Biochemist: The target is a bacterial MoaD/ThiS family protein, and the binder is a 65-residue minibinder.

Target sequence: MAIKVLIPTPLRRFTNDQASAEVDAATVGEALAALDAQFPGIQARICEPDGRIRRFVNVFVNGSDVRSLGGANAEIKDGDEIGIIPAMAGGQ

Starting binder: SDEEFEGGVPRRYVRELRRRFRRYRREAAREGEEDSAAIIEEYLRNPELLHAAARLYVKMLRAAQ

A model of the two together, with the target as the first chain:
Amino acid sequence: MAIKVLIPTPLRRFTNDQASAEVDAATVGEALAALDAQFPGIQARICEPDGRIRRFVNVFVNGSDVRSLGGANAEIKDGDEIGIIPAMAGGQ
Amino acid sequence: SDEEFEGGVPRRYVRELRRRFRRYRREAAREGEEDSAAIIEEYLRNPELLHAAARLYVKMLRAAQ
Repeated sequence: MAIKVLIPTPLRRFTNDQASAEVDAATVGEALAALDAQFPGIQARICEPDGRIRRFVNVFVNGSDVRSLGGANAEIKDGDEIGIIPAMAGGQ
Repeated sequence: SDEEFEGGVPRRYVRELRRRFRRYRREAAREGEEDSAAIIEEYLRNPELLHAAARLYVKMLRAAQ
């Protein structure tokens, strides 16, 4: 079943201007890799080569910052929503 | 008074987030993270994006109490 990933406007050049995409995954990191399989190049804008979310990027699951949920290892379930935005606090 | 609202939150939080984003944009550029800097720049240039981020910012601050 599907996880919905909301694509911020600055990244829509990688998604043919789509505002969202659906992926199947059990963790945030897997969701971002699956997103990249659909839209090559987008994961590198969000993650380091080792899969860690980049310092200046924040990822949210259902409005909650994934850093409090295990970062890229944060578990997700069918129907969850992932948001991608610039880092705001705590990461610096 | 200083408690005017912008984008549904007290303006002081929007100003604080704007300052943080400007700092992070400079740091990202210095570190060669050009895509990150460009993403931050879009939030700085688009009030709707900045305000949405500010609402999340306030939620995060409240959760830390």

What does the site look like?

Structural biologist: The target offers a nonpolar surface including Pro10, Leu11, Phe56, Phe60, Ile85, Pro86 and Met88, along with the charged Arg45, Arg54 and Arg55. All three binder helices reach it. Every structure here is modeled, and every binding outcome is a prediction rather than a measurement.

Biochemist: Does Asp35Gln make the binder bind the target better?

Structural biologist: No, it is predicted to bind worse. Asp35, in binder helix 2, forms a salt bridge with target Arg45. Glutamine lacks the charge, which may be why the mutant has no reliable placement. The starting design remains our template, the best so far.

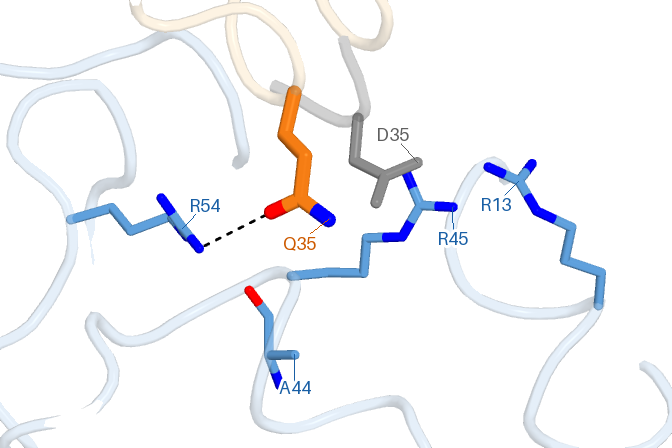
Asp35Gln, with the old side chain gray, the new one orange, and target residues including Arg13 and Arg45 blue. Each close-up shows one of several predicted models, with close polar atoms joined by dashes; some don't hold up in repeat predictions, and the text doesn't count them.

Biochemist: Would Phe5Tyr, Leu50Met and Met60Gln together hurt how the binder sticks?

Structural biologist: No, they should help, and all three enter the template. In helix 3, Gln60 keeps methionine's contact with target Phe60 and adds a hydrogen bond to target Asp65. Binder positions 5 and 50 make no lasting contact before or after, while helix 2 gains contacts with target Pro8, Thr9 and Pro10. The new amide plausibly contributes, but no mutation can take sole credit.

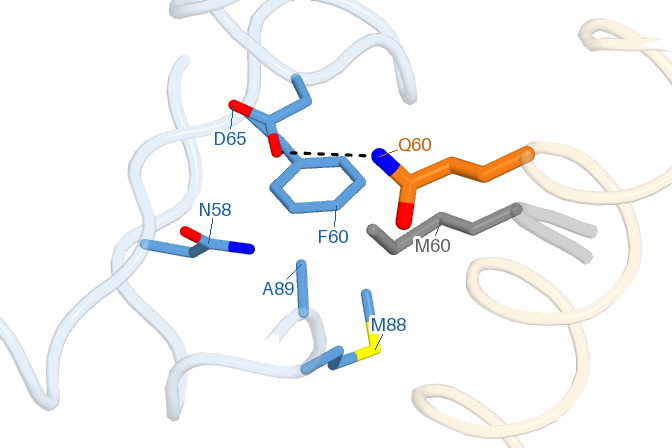
Met60Gln near target Asn58, Phe60 and Asp65.

Biochemist: Where does a mutant with Ala28Val, Ile39Val and Ala53Ile stand relative to the template?

Structural biologist: Far behind in the predictions. In the template, Ala28 rests against target Phe56, Ile39 nestles among target Pro8, Pro10, Leu11 and Pro86, and Ala53 grazes target Met88. Enlarging the alanines while trimming isoleucine may spoil the fit, but the mutant's placement is too uncertain to tell.

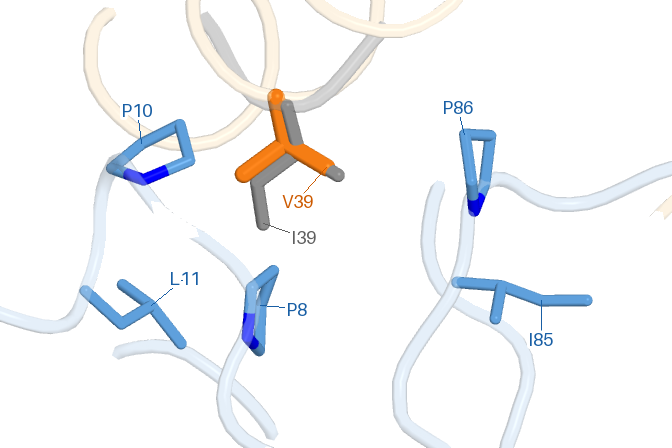
Ile39Val overlaid on the template's pose, near target Pro8, Pro10, Leu11 and Pro86.

Biochemist: Would Tyr43His, Ala53Trp and Gln60Ile compromise the binder's hold?

Structural biologist: Yes, the predicted loss is large, and no convincing bound arrangement emerges. Histidine offers less nonpolar surface than tyrosine to target Ile85 and Pro86, tryptophan could crowd target Met88, and isoleucine cannot keep the hydrogen bond to target Asp65. Any of these could contribute.

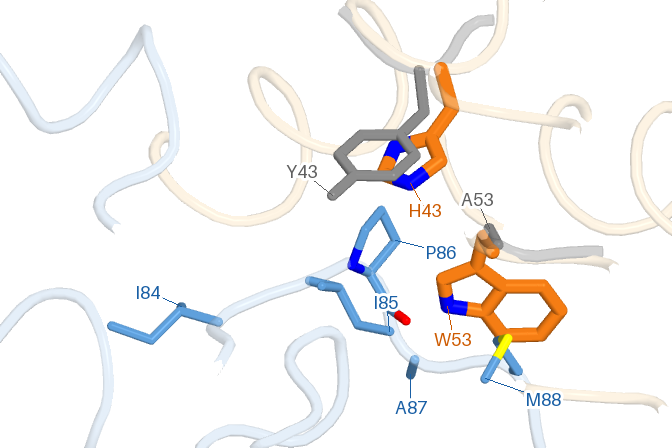
Ala53Trp and Tyr43His overlaid on the template's pose, beside target Ile85, Pro86 and Met88.

Biochemist: How does Glu48Arg in the binder change affinity?

Structural biologist: It is predicted to raise it greatly, and it joins the template. Neither side chain at this helix 3 position steadily touches the target, and binder Asp35 loses its packing against target Arg45, so the contacts don't explain the gain.

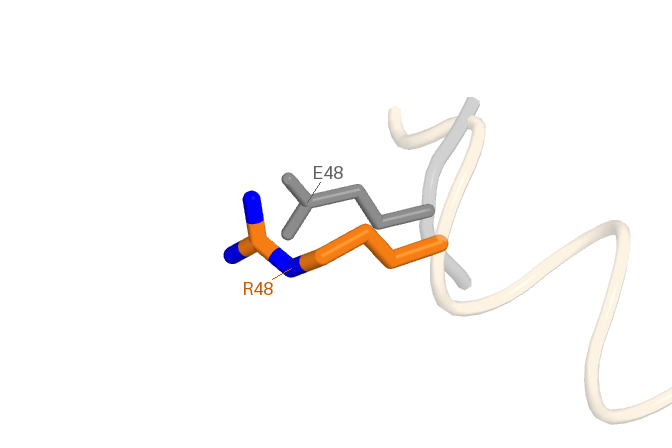
Glu48Arg on the binder, with no target residue close enough to draw.

Biochemist: Does Tyr24Asn improve binding?

Structural biologist: No, predicted binding is far worse. Tyr24, in helix 1, lies against target Phe56, Ala87 and Gly91 and hydrogen-bonds to the target backbone at Ala89 and Gly91. Asparagine still meets Phe56 and bonds to the backbone of Ala87 instead, but probably cannot fill the ring's space. Helix 2 contacts also shift.

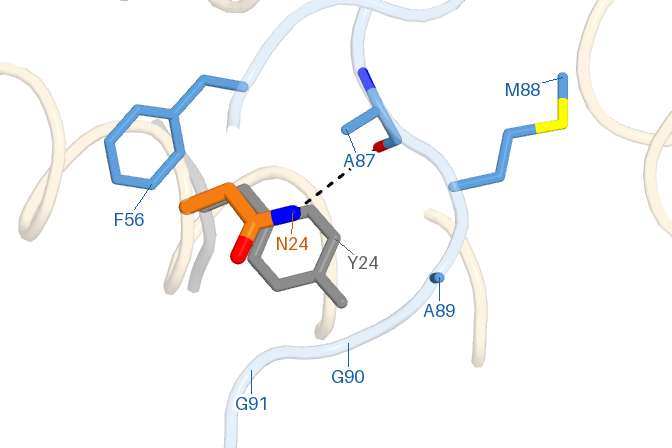
Tyr24Asn beside target Phe56, Ala87, Ala89 and Gly91.

Biochemist: Would Phe21Val, Ile39Leu and Ile40Phe hurt?

Structural biologist: Yes, they are predicted to hurt badly, leaving the binder's position unresolved. All three original side chains touch target Pro86, and Phe21 also meets target Met88. Reshaping them together probably disrupts that cluster, even though everything stays hydrophobic.

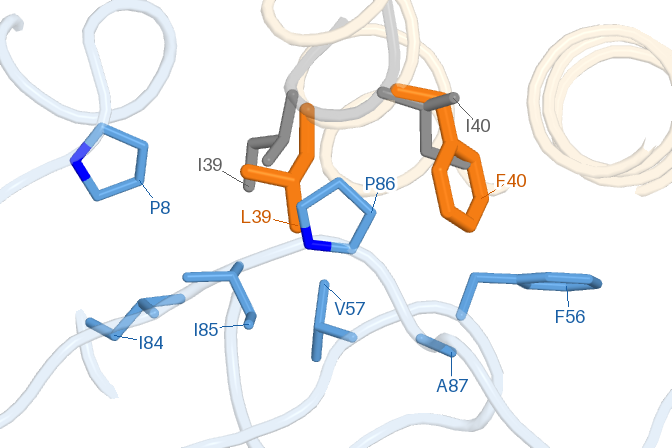
Ile39Leu and Ile40Phe overlaid on the template's pose, near target Pro8, Phe56, Ile85 and Pro86.

Biochemist: Where does Asp35Glu stand against the template?

Structural biologist: It is predicted to fall far behind. In this template, Asp35 touches target Leu11 and forms salt bridges with target Arg13 and Arg45. Glutamate keeps the charge yet gives no dependable complex, suggesting that geometry matters here as well as charge.

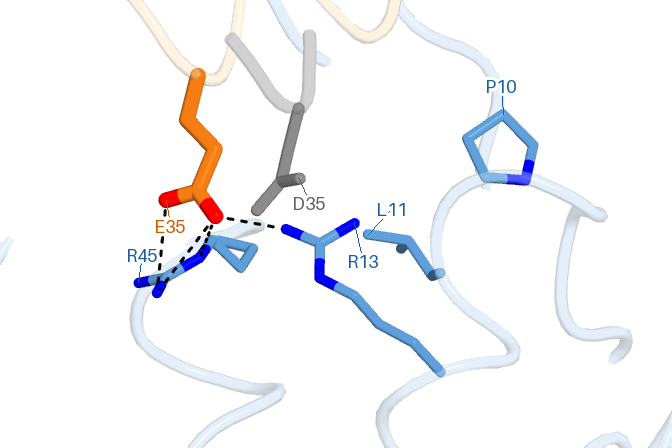
Asp35Glu near target Leu11, Arg13 and Arg45.

Biochemist: Would Glu31Arg, Ile39Val and Ile40Asn loosen the hold?

Structural biologist: Yes, severely by prediction, with no clear way of docking. Binder Glu31 pairs with target Arg55 and touches target Phe56, so arginine there could bring repulsion. The other mutations remove nonpolar surface around target Pro86. Their separate effects are unknown.

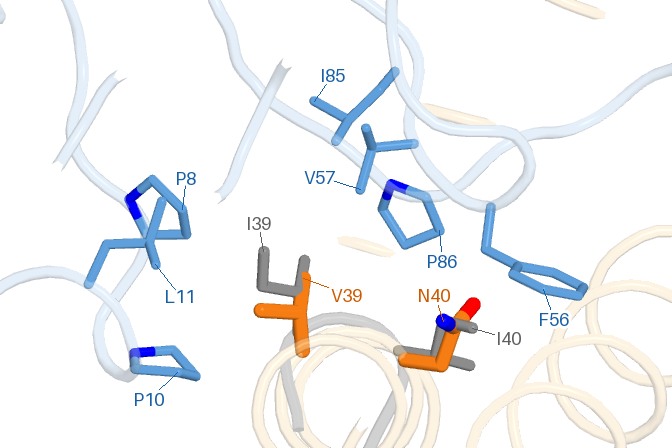
Ile39Val and Ile40Asn overlaid on the template's pose, near target Pro10, Leu11, Phe56 and Pro86.

Biochemist: What does Glu42Asp do to affinity?

Structural biologist: It raises predicted affinity and is carried into the template. Glu42, in helix 2, hydrogen-bonds to target Thr9 and its backbone, whereas the shorter aspartate only brushes target Thr9 and Pro10. Those lost bonds offer no explanation for the improvement.

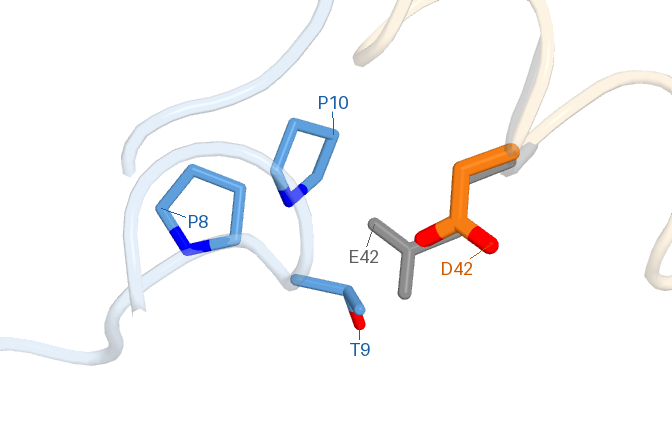
Glu42Asp beside target Pro8, Thr9 and Pro10.

Biochemist: Does Tyr24Thr make it bind better?

Structural biologist: No, modeled binding drops sharply. Threonine retains contact with target Phe56 but loses target Ala87 and the backbone bond to target Ala89. Helix 2 also gives up some packing around target Pro8, Pro10 and Leu11. As with asparagine, a small side chain seems a poor substitute for the ring.

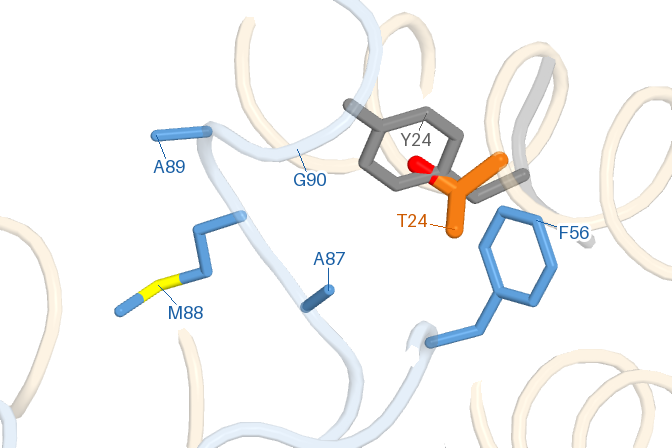
Tyr24Thr near target Phe56, Ala87 and Ala89.

Biochemist: Would Glu33Trp hurt how it sticks?

Structural biologist: Yes, it's predicted to hurt. Glu33, in a binder loop, forms a salt bridge with target Arg54 but sits near the like-charged target Glu48. Tryptophan lies against both and keeps contact with target Phe56. The salt bridge apparently outweighs the added packing and the relief from repulsion.

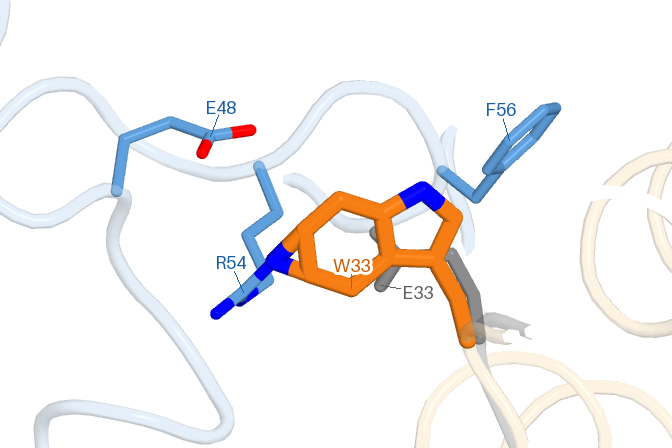
Glu33Trp among target Glu48, Arg54 and Phe56.

Biochemist: How does the Phe21Gly mutant compare with the template?

Structural biologist: It trails far behind in predicted binding. The helix 1 ring covers target Pro86 and Met88, while glycine hardly reaches Met88. Binder Leu17 and Tyr57 lose that methionine as binder Tyr43 and Met50 pick it up, suggesting that the ring organizes its neighbors. Glycine may also destabilize the helix.

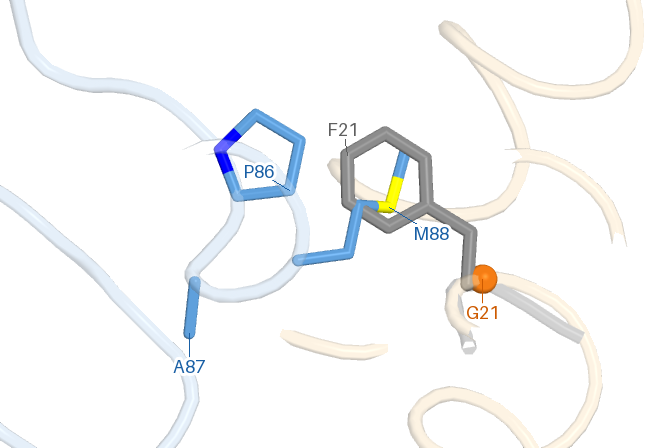
Phe21Gly beside target Pro86, Ala87 and Met88.

Biochemist: Would Tyr43Met compromise the hold?

Structural biologist: Yes, a weaker hold is expected. Methionine in helix 2 still meets target Ile85 and Pro86, and binder Ile39 gains contact with Ile85, so the contacts alone don't account for it. A rigid, flat ring may fit better than a flexible chain.

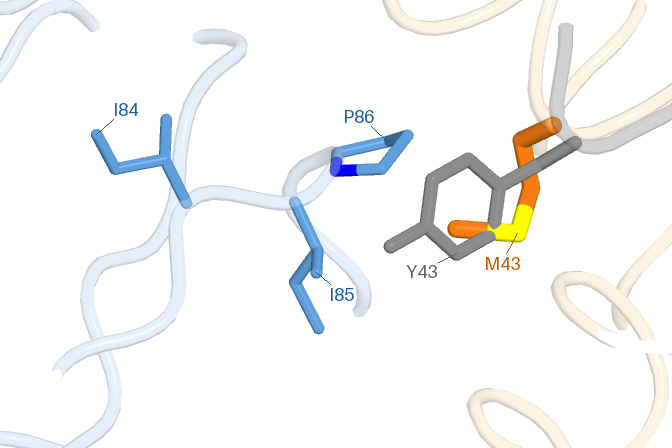
Tyr43Met beside target Ile84, Ile85 and Pro86.

Biochemist: How does Asp35Tyr change affinity?

Structural biologist: Predicted affinity stays about the same, so the template keeps aspartate. Tyrosine gives up the salt bridges to target Arg13 and Arg45, but lies against both arginines and target Leu11 and Phe14, and hydrogen-bonds to Arg13. Broader packing seems to compensate for the lost charge.

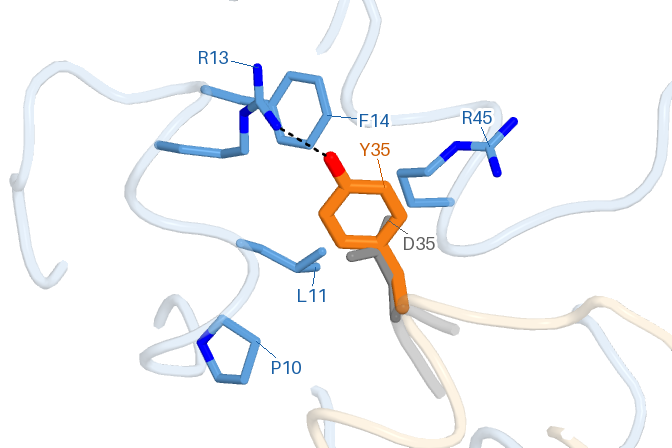
Asp35Tyr among target Leu11, Arg13, Phe14 and Arg45.

Biochemist: Does Tyr24Phe give better binding?

Structural biologist: No, computed binding is about level, and tyrosine stays. Phenylalanine keeps target Phe56 and Ala87 and adds target Met88. The hydrogen bond to target Ala89 disappears, as does binder Arg20's bond to the Met88 backbone. Alongside the asparagine and threonine mutants, this suggests that the ring matters more than its hydroxyl.

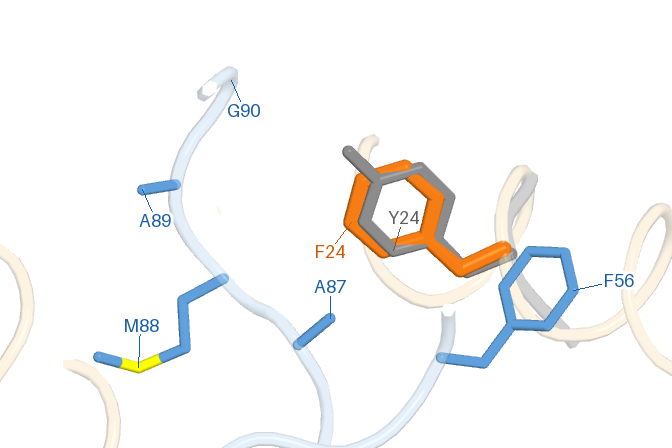
Tyr24Phe near target Phe56, Ala87, Met88 and Ala89.

Biochemist: Would Glu27Gly hurt binding?

Structural biologist: Yes, it's predicted to hurt greatly, and the mutant cannot be placed with confidence. Glu27, in helix 1, pairs with target Arg55 and leans on target Phe56. Glycine removes the side chain responsible for both and may loosen the helix too.

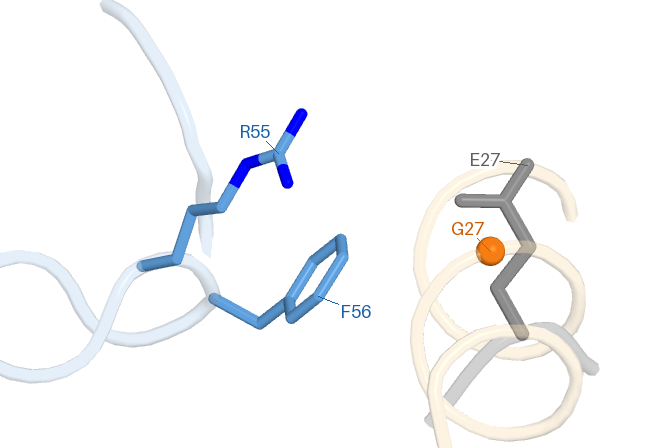
Glu27Gly beside target Arg55 and Phe56.

Biochemist: Where does Lys59Arg stand?

Structural biologist: About level with the template in the predictions, so lysine stays. From helix 3 it only skims target Asn62 and Gly63. Arginine does the same and brushes target Ser64, as might be expected of a conservative swap at the rim.

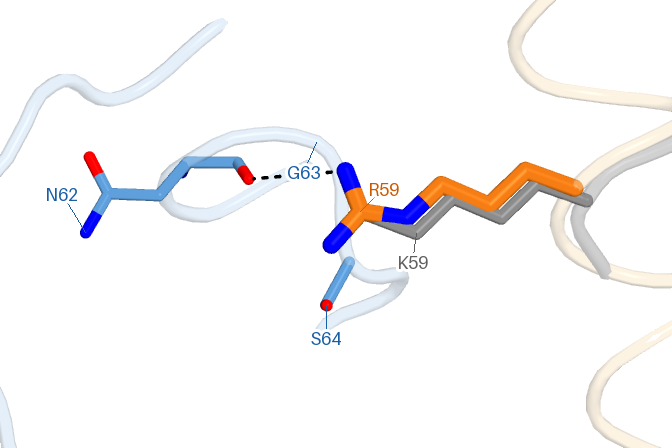
Lys59Arg near target Asn62, Gly63 and Ser64.

Biochemist: Which design comes out best overall?

Structural biologist: The one carrying Phe5Tyr, Glu42Asp, Glu48Arg, Leu50Met and Met60Gln, which is predicted to bind far better than the start.

Its sequence is: SDEEYEGGVPRRYVRELRRRFRRYRREAAREGEEDSAAIIEDYLRNPRLMHAAARLYVKQLRAAQ

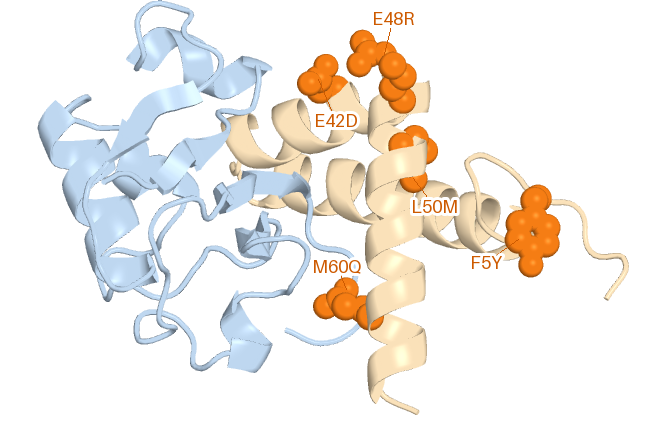
The final complex, with the target pale blue, the binder pale orange, and side chains that differ from the start as orange spheres.

Biochemist: So what does this target want from a binder?

Structural biologist: The predictions favor aromatic rings at binder positions 21, 24 and 43, covering target Phe56 and the stretch from Ile85 to Met88. Either tyrosine or phenylalanine serves at 24. Binder Ile39 and Ile40 extend that nonpolar surface, though the evidence for keeping them comes only from combined mutations.

Around this core, the predictions favor acids facing the target's arginines: binder Glu27 and probably Glu31 for Arg55, Glu33 for Arg54, and Asp35 for Arg13 and Arg45. Tyrosine does about as well at 35, but glutamine and glutamate do not. They also favor binder Arg48 and Asp42, for reasons the contacts leave open, and possibly Gln60 as a partner for target Asp65. They argue against replacing the core rings with small or flexible side chains, and against giving up salt bridges without enough compensating contact.